# Reading the interface of a minibinder, variant by variant

The target is a Cro/Cl family transcriptional regulator from the Sinorhizobium/Ensifer group, and the starting design is an 89-residue minibinder with four helices. All structures and binding outcomes here are computer predictions rather than measurements.

Target sequence: MPTNETKNDLKSIDREIGARIRSIREVLGVSQQLLANDVGVSFQQIQKYEKGINRLSAAMLVRVCQSLQVSPMEILGAYFSHSRPSGERVDWLQEKLLTAERKLAGVRRALRDE

Starting design: FPTALDSARRAERYAREVGLSDEEQDRLRRVAVQSLIRAVREGESSHDAFERLVRELRRRHPPRRAKQLSKIAFILMRSAGLIVEEAEQ

Computed backbone of the complex, before any changes:
């Protein structure tokens, strides 16, 4: 039979998922009403999702992520793969991130030449 | 999902709309990528790296500017992540 610890862990996760959705939505400047319209629910339903009062189904999480144009791993990633990577993996990732920075810098240069 | 470069173009347009200089944009891009590099070394999630950066921006800028910079930084971090994912294939 489930314990209070198991039940509290699930409620905690629901609240944290909702808080992450709220944080991303606010950063992107998307109102709760706009998100609600995009995913086809009421404004009040979005508020309850963000507070963890109503649990998001996996399908609703997909629709929220599509509307906000974010990977579900931006919301769920904290629960998976927390192991520190190996030194070789760290070096590879650092190299690729520095390459990505140079590519992103090139985007602004291209826009200036237009 | 939009491509990494499409997302970066949107961030660049927004940065210009809110009046960031080229130097400010370059600095923010470097800080955003450095936040991800730190996360990789410390085993931190990308979301936690972003939230750490948001706290730093809030500390250093007025609230309205901090929100603008946070939006740009989020998009740049997502774009960098997508570029790395493509390289991993």
């Amino acid at each position: 039979m489930p314990t209070n610890e198991t039940k509290n862990d699930l409620k905690s996760i629901d609240r944290e998922i909702g808080a992450r959705i709220r944080s991303i939505r606010e950063v992107l400047g998307v109102s709760q009403q706009l998100l609600a319209n995009d995913v086809g629910v009421s404004f009040q339903q979005i508020q309850k999702y963000e507070k963890g009062i109503n649990r998001l189904s996996a399908a609703m999480l997909v629709r929220v992520c599509q509307s906000l144009q974010v990977s579900p791993m931006e919301i769920l990633g904290a629960y998976f793969s927390h192991s520190r990577p190996s030194g070789e993996r760290v070096d590879w990732l650092q190299e690729k991130l520095l390459t990505a920075e140079r590519k992103l810098a090139g985007v602004r240069r291209a826009l200036r030449d237009e | 999902f939009p491509t990494a470069l499409d997302s970066a173009r949107r961030a660049e347009r927004y940065a210009r709309e809110v009046g960031l200089s080229d130097e400010e944009q370059d600095r923010l891009r470097r800080v955003a990528v450095q936040s991800l590099i730190r996360a990789v070394r410390e085993g931190e999630s990308s979301h936690d790296a972003f939230e750490r950066l948001v706290r730093e921006l809030r500390r250093r800028h007025p609230p309205r500017r901090a929100k603008q910079l946070s939006k740009i930084a989020f998009i740049l971090m997502r774009s960098a992540g997508l570029i790395v994912e493509e390289a991993e294939q």

The binder's second and fourth helices lay Val33, Leu36, Ile37, Ile83 and Val84 along the target's C-terminal helix, around Leu97 and Leu104. Binder Asp22 and Asp26 form salt bridges with target Arg108. Elsewhere, binder Phe74 rests against a hydrophobic patch made by target Ile24, Val27, Leu28 and Val70.

Each variant is compared with the parent sequence, meaning the best design so far.

## 1. Proline in place of Leu76

Predicted affinity decreases sharply with this mutation. Binder Leu76 only grazes target Leu104, yet the model can no longer place the binder reliably. Proline lacks the backbone hydrogen-bond donor a helix needs, so it probably distorts the fourth helix.

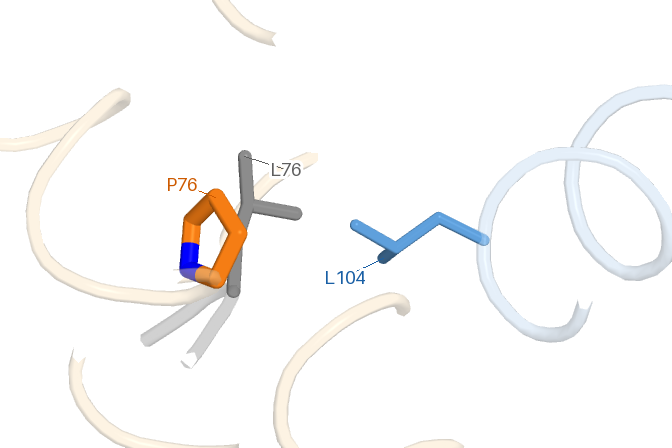
Proline (orange) in place of binder Leu76 (gray), with target Leu104 (blue). Dashes in these pictures mark polar contacts in a single prediction; the text counts only contacts that most of the models share.

## 2. Glutamine in place of Glu42, aspartate in place of Glu88

This variant ranks far lower and has no dependable docking arrangement. In the parent, binder Glu42 skims target Arg84, while binder Glu88 pairs with target Arg89 and leans on Trp92. The shorter aspartate may not reach those partners, though either mutation could be responsible.

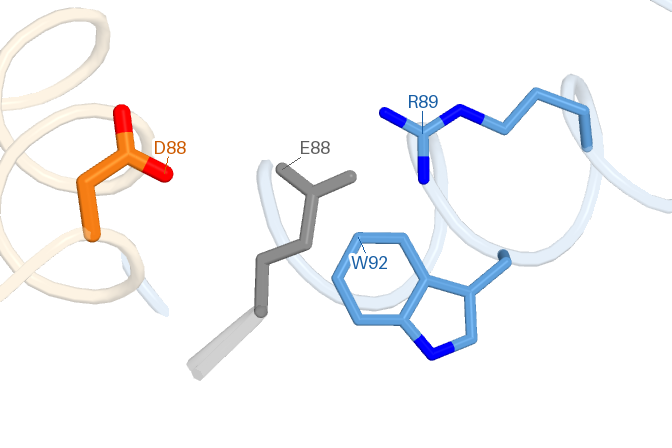
Aspartate in place of binder Glu88, overlaid on the parent's pose, with target Arg89 and Trp92.

## 3. Proline in place of Arg9, glycine in place of Asp26

Together these are predicted to impair binding severely, leaving the binder's position uncertain. Binder Arg9 only brushes target Val107 and Leu111, but glycine cannot keep Asp26's salt bridge to target Arg108. Both new residues also tend to destabilize helices.

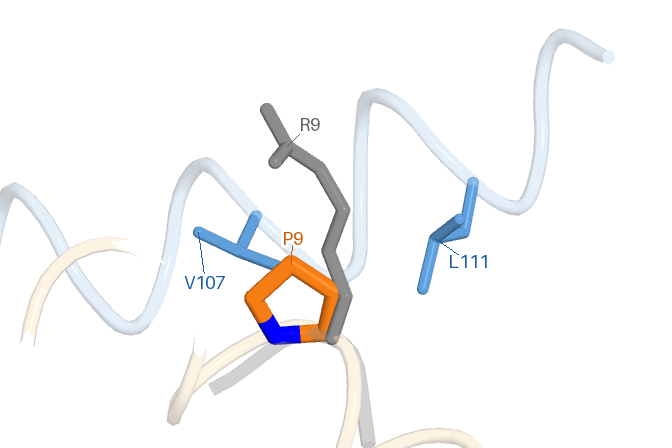
Proline in place of binder Arg9, overlaid on the parent's pose, with target Val107 and Leu111.

## 4. Glutamine in place of Arg78

Predicted affinity increases, and the mutation joins the parent sequence. Arg78, on the binder's fourth helix, hydrogen-bonds to the backbone of target Gln69. Glutamine keeps that bond, adds another to the backbone of target Ser71 and settles against Val70. A shorter, neutral side chain seems to suit this loop, even though contacts with target Ser23 and Val27 are lost elsewhere.

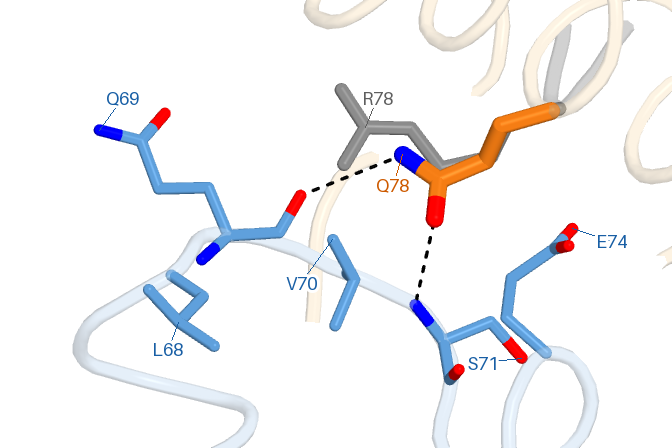
Glutamine in place of binder Arg78, with target Gln69, Val70 and Ser71.

## 5. Arginine in place of Ser70, leucine in place of Phe74

By the model, this variant is much less likely to bind. Binder Phe74 spans target Ile24, Val27, Leu28, Val70 and Glu74, whereas leucine here retains only Val27. Binder position 70 stays peripheral, shifting from target Val27 to Glu26. Poorer coverage of the hydrophobic patch is a plausible cause, but arginine may contribute.

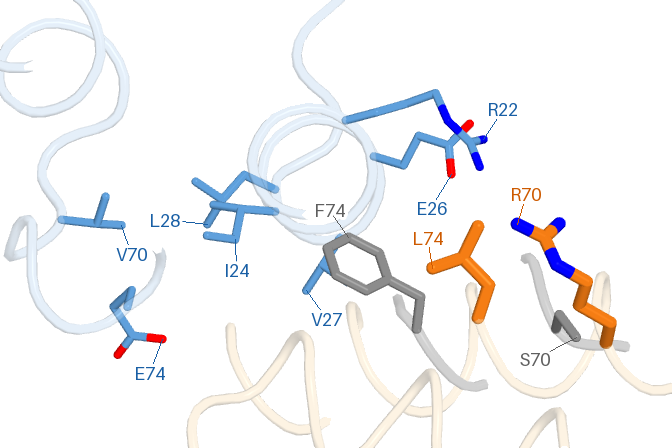
Arginine and leucine in place of binder Ser70 and Phe74, with target Ile24, Glu26, Val27, Leu28 and Val70.

## 6. Glutamine in place of Asp26, lysine in place of Val84

The pair is predicted to diminish binding greatly, and no convincing complex emerges. Glutamine removes a charge that pairs with target Arg108. Lysine puts a positive charge where binder Val84 meets target Lys96 and Leu97, probably an unfavorable setting for it.

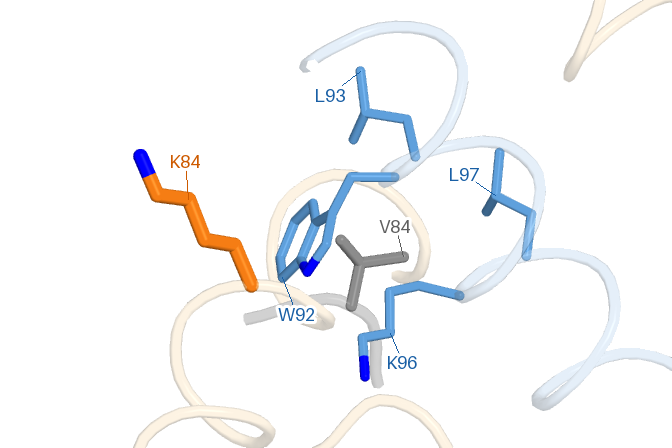
Lysine in place of binder Val84, with target Trp92, Leu93, Lys96 and Leu97.

## 7. Histidine in place of Arg10, glycine in place of Ala80

Predicted affinity drops steeply, with no reliable placement of the binder. Histidine may be too short to reproduce binder Arg10's hydrogen bonds to the backbone and side chain of target Gln69. Binder Ala80 has only glancing contact with the target, but glycine could loosen the fourth helix.

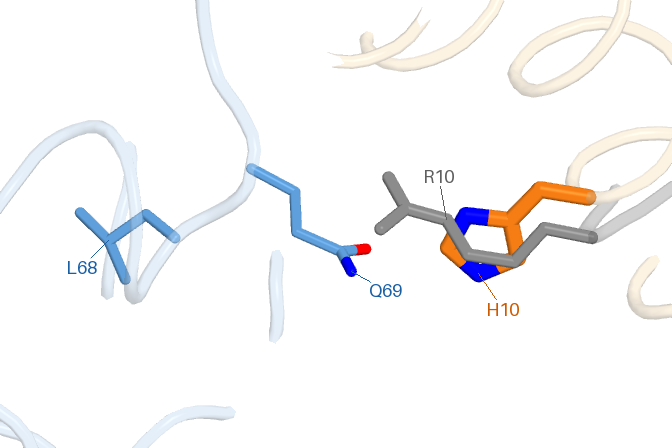
Histidine in place of binder Arg10, with target Leu68 and Gln69.

## 8. Asparagine in place of Ile37

This single mutation ranks far below the parent. Ile37, on the binder's second helix, nestles against target Gln94, Leu97 and Leu98. Asparagine gains a hydrogen bond to Gln94 but loses both leucines, suggesting that hydrophobic contact matters more here than an extra polar bond.

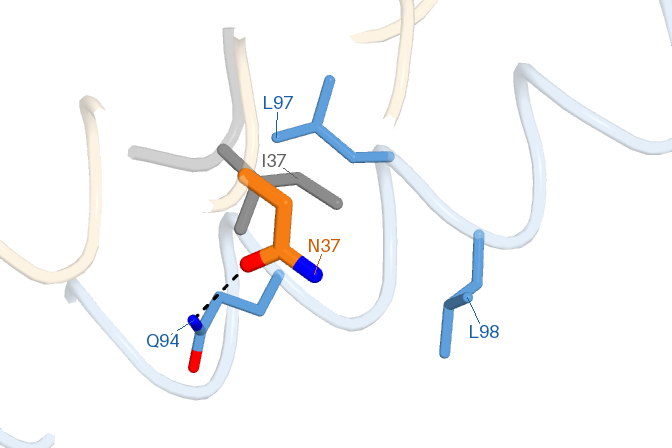
Asparagine in place of binder Ile37, with target Gln94, Leu97 and Leu98.

## 9. Asparagine in place of Asp26, glutamate in place of Ile37

The model finds binding far less likely and settles on no clear arrangement. Asparagine gives up the salt bridge to target Arg108, while glutamate brings a charge to the site facing target Leu97 and Leu98. This fits a hydrophobic preference at binder position 37, without isolating it.

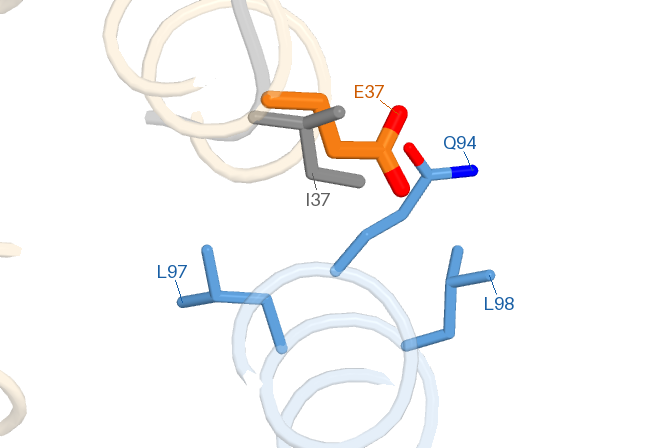
Glutamate in place of binder Ile37, overlaid on the parent's pose, with target Gln94, Leu97 and Leu98.

## 10. Proline in place of Asp26, leucine in place of Arg41

Predicted binding is heavily impaired, and the docking becomes unreliable. The new side chains cannot keep the salt bridge to target Arg108 or binder Arg41's hydrogen bond to target Gln94. Proline may also bend the second helix.

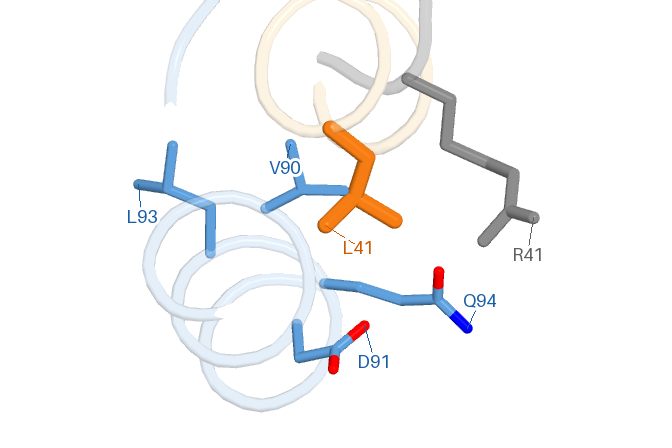
Leucine in place of binder Arg41, overlaid on the parent's pose, with target Val90, Asp91, Leu93 and Gln94.

## 11. Methionine in place of Glu51, arginine in place of Gly81

This combination is predicted to boost binding substantially, and both mutations carry forward. Binder Gly81 has no persistent contact, but arginine reaches target Glu74 to form a salt bridge. Binder Glu51 skims target Ser23, while methionine finds no lasting partner. The bridge may outweigh the hydrogen bonds lost at target Gln69, although neither mutation is tested alone.

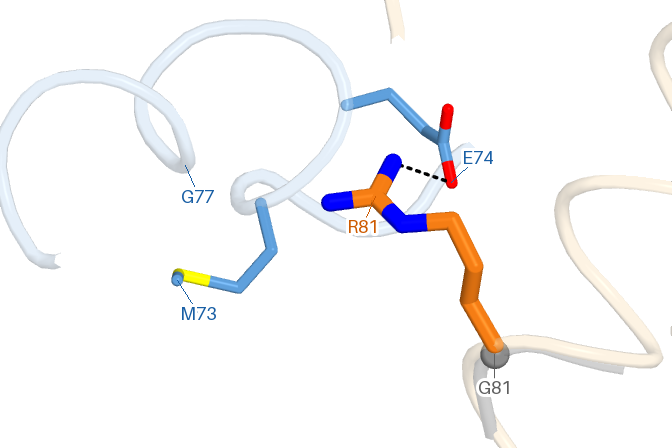
Arginine in place of binder Gly81, with target Met73, Glu74 and Gly77.

## 12. Tyrosine in place of Val84

A large decrease in predicted affinity follows. Binder Val84 fits against target Trp92, Lys96 and Leu97, and tyrosine exchanges Trp92 for Leu93. That modest shift hardly explains the result, though the ring may be too bulky here.

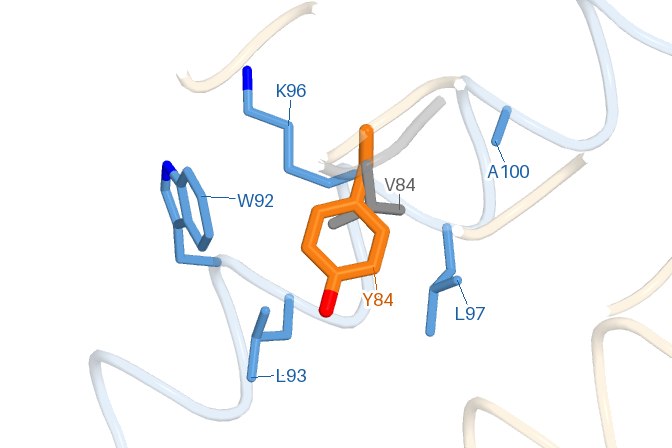
Tyrosine in place of binder Val84, with target Trp92, Leu93, Lys96 and Leu97.

## 13. Isoleucine in place of Val31, leucine in place of Phe74

The variant ranks lower. Neither side chain at binder position 31 engages the target consistently. Leucine at 74 keeps target Val27 and Leu28 but loses Ile24, Val70 and Glu74, again pointing to reduced coverage of the patch.

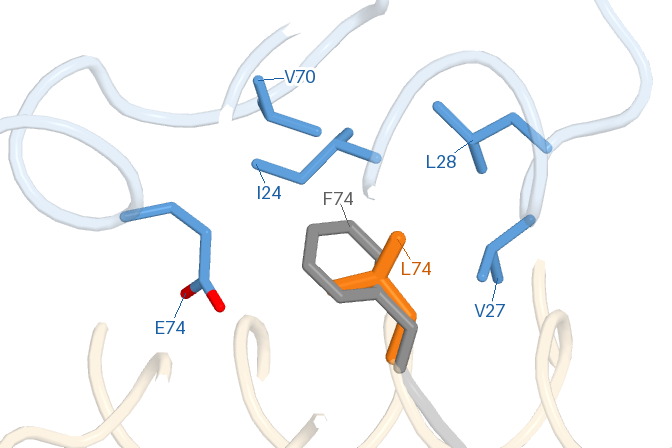
Leucine in place of binder Phe74, with target Ile24, Val27, Leu28, Val70 and Glu74.

## 14. Leucine in place of Phe50, valine in place of Ile75

These mutations are predicted to improve binding, and both enter the parent sequence. Binder position 50 loses target Val27 and position 75 eases away from target Leu28, while binder Met51 now meets target Ser23. The contacts do not readily explain the gain.

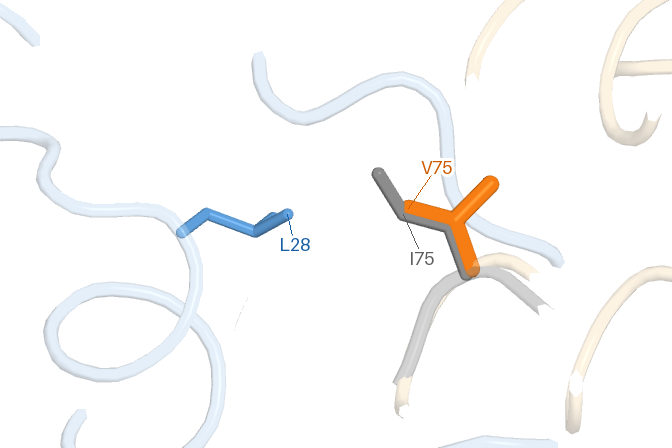
Valine in place of binder Ile75, with target Leu28.

## 15. Phenylalanine in place of His47, leucine in place of Phe74

Predicted affinity is about unchanged, so the parent stays. Binder His47 contacts target Arg20, and phenylalanine adds Ser23 and Ile24. Leucine at 74 loses target Val70 and Glu74 but this time holds Ile24 alongside Val27 and Leu28. The new ring, or the altered parent, may cushion the loss of Phe74.

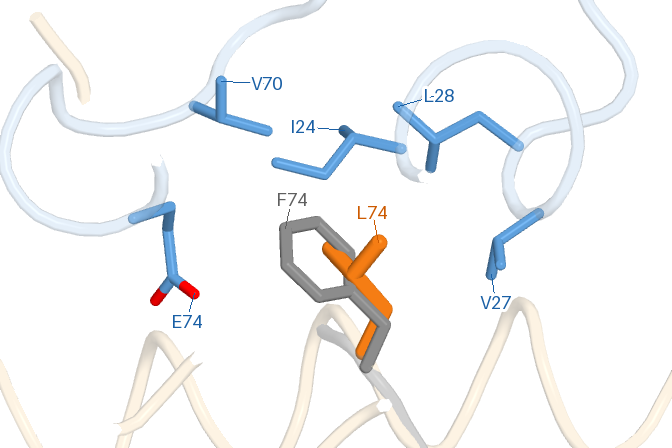
Leucine in place of binder Phe74, with target Ile24, Val27, Leu28, Val70 and Glu74.

## 16. Alanine in place of Glu12, proline in place of Ser46

This variant ranks about level with the parent and is not kept. Binder Glu12 lies against target Arg108 and Leu111, while alanine only brushes Leu111. New contacts from binder Leu5 and Ala8 to target Val107 may compensate. Proline loses a faint contact with target Glu74 and is perhaps tolerated because it sits at the start of the third helix.

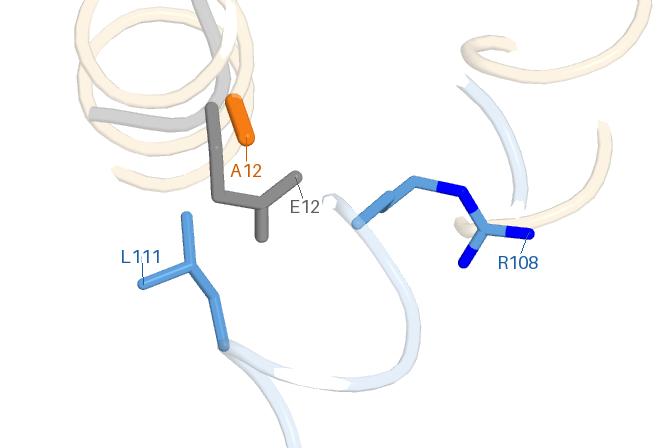
Alanine in place of binder Glu12, with target Arg108 and Leu111.

## 17. Phenylalanine in place of His47, isoleucine in place of Ala80

Predicted binding holds roughly steady, and the parent is retained. Phenylalanine again adds target Ser23 and Ile24, and isoleucine firms up a light contact with target Leu104. Losses elsewhere, including binder Glu88's salt bridge to target Arg89, may offset these gains.

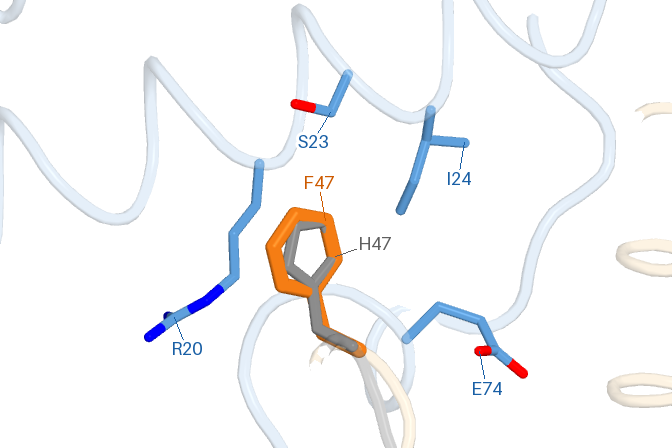
Phenylalanine in place of binder His47, with target Arg20, Ser23, Ile24 and Glu74.

## What this target wants from a binder

The best design is variant 14, which ranks far above the start and carries Leu50, Met51, Val75, Gln78 and Arg81.

Final sequence: FPTALDSARRAERYAREVGLSDEEQDRLRRVAVQSLIRAVREGESSHDALMRLVRELRRRHPPRRAKQLSKIAFVLMQSARLIVEEAEQ

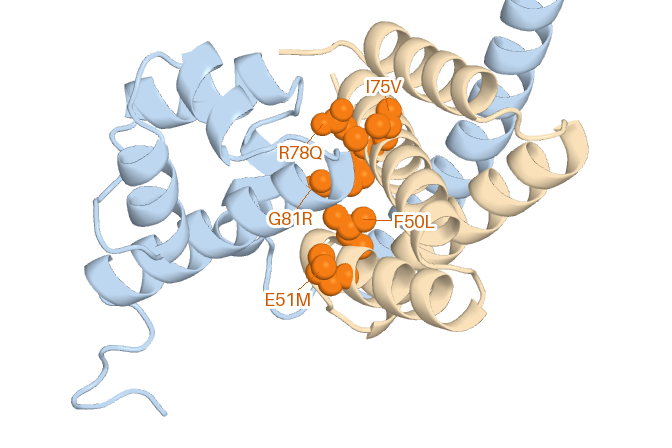
The final complex, with the target in pale blue, the binder in pale orange and side chains that differ from the start as orange spheres.

Along the target's C-terminal helix, the predictions favor hydrophobic side chains of the right size: isoleucine at binder position 37 and compact valine at 84. They also favor broad coverage of the patch around target Val27, supplied by binder Phe74. Leucine there breaks even only in the variant that also carries Phe47.

Among polar contacts, the predictions favor glutamine at binder position 78, bonded to the target's loop backbone, and Arg81, introduced with Met51, opposite target Glu74. Binder Arg10, Asp26, Arg41 and Glu88 also appear worth keeping for their hydrogen bonds and salt bridges, though that evidence comes entirely from paired mutations.

The predictions argue against polar residues at binder position 37, bulky or charged ones at 84, and proline, or possibly a new glycine, within a helix.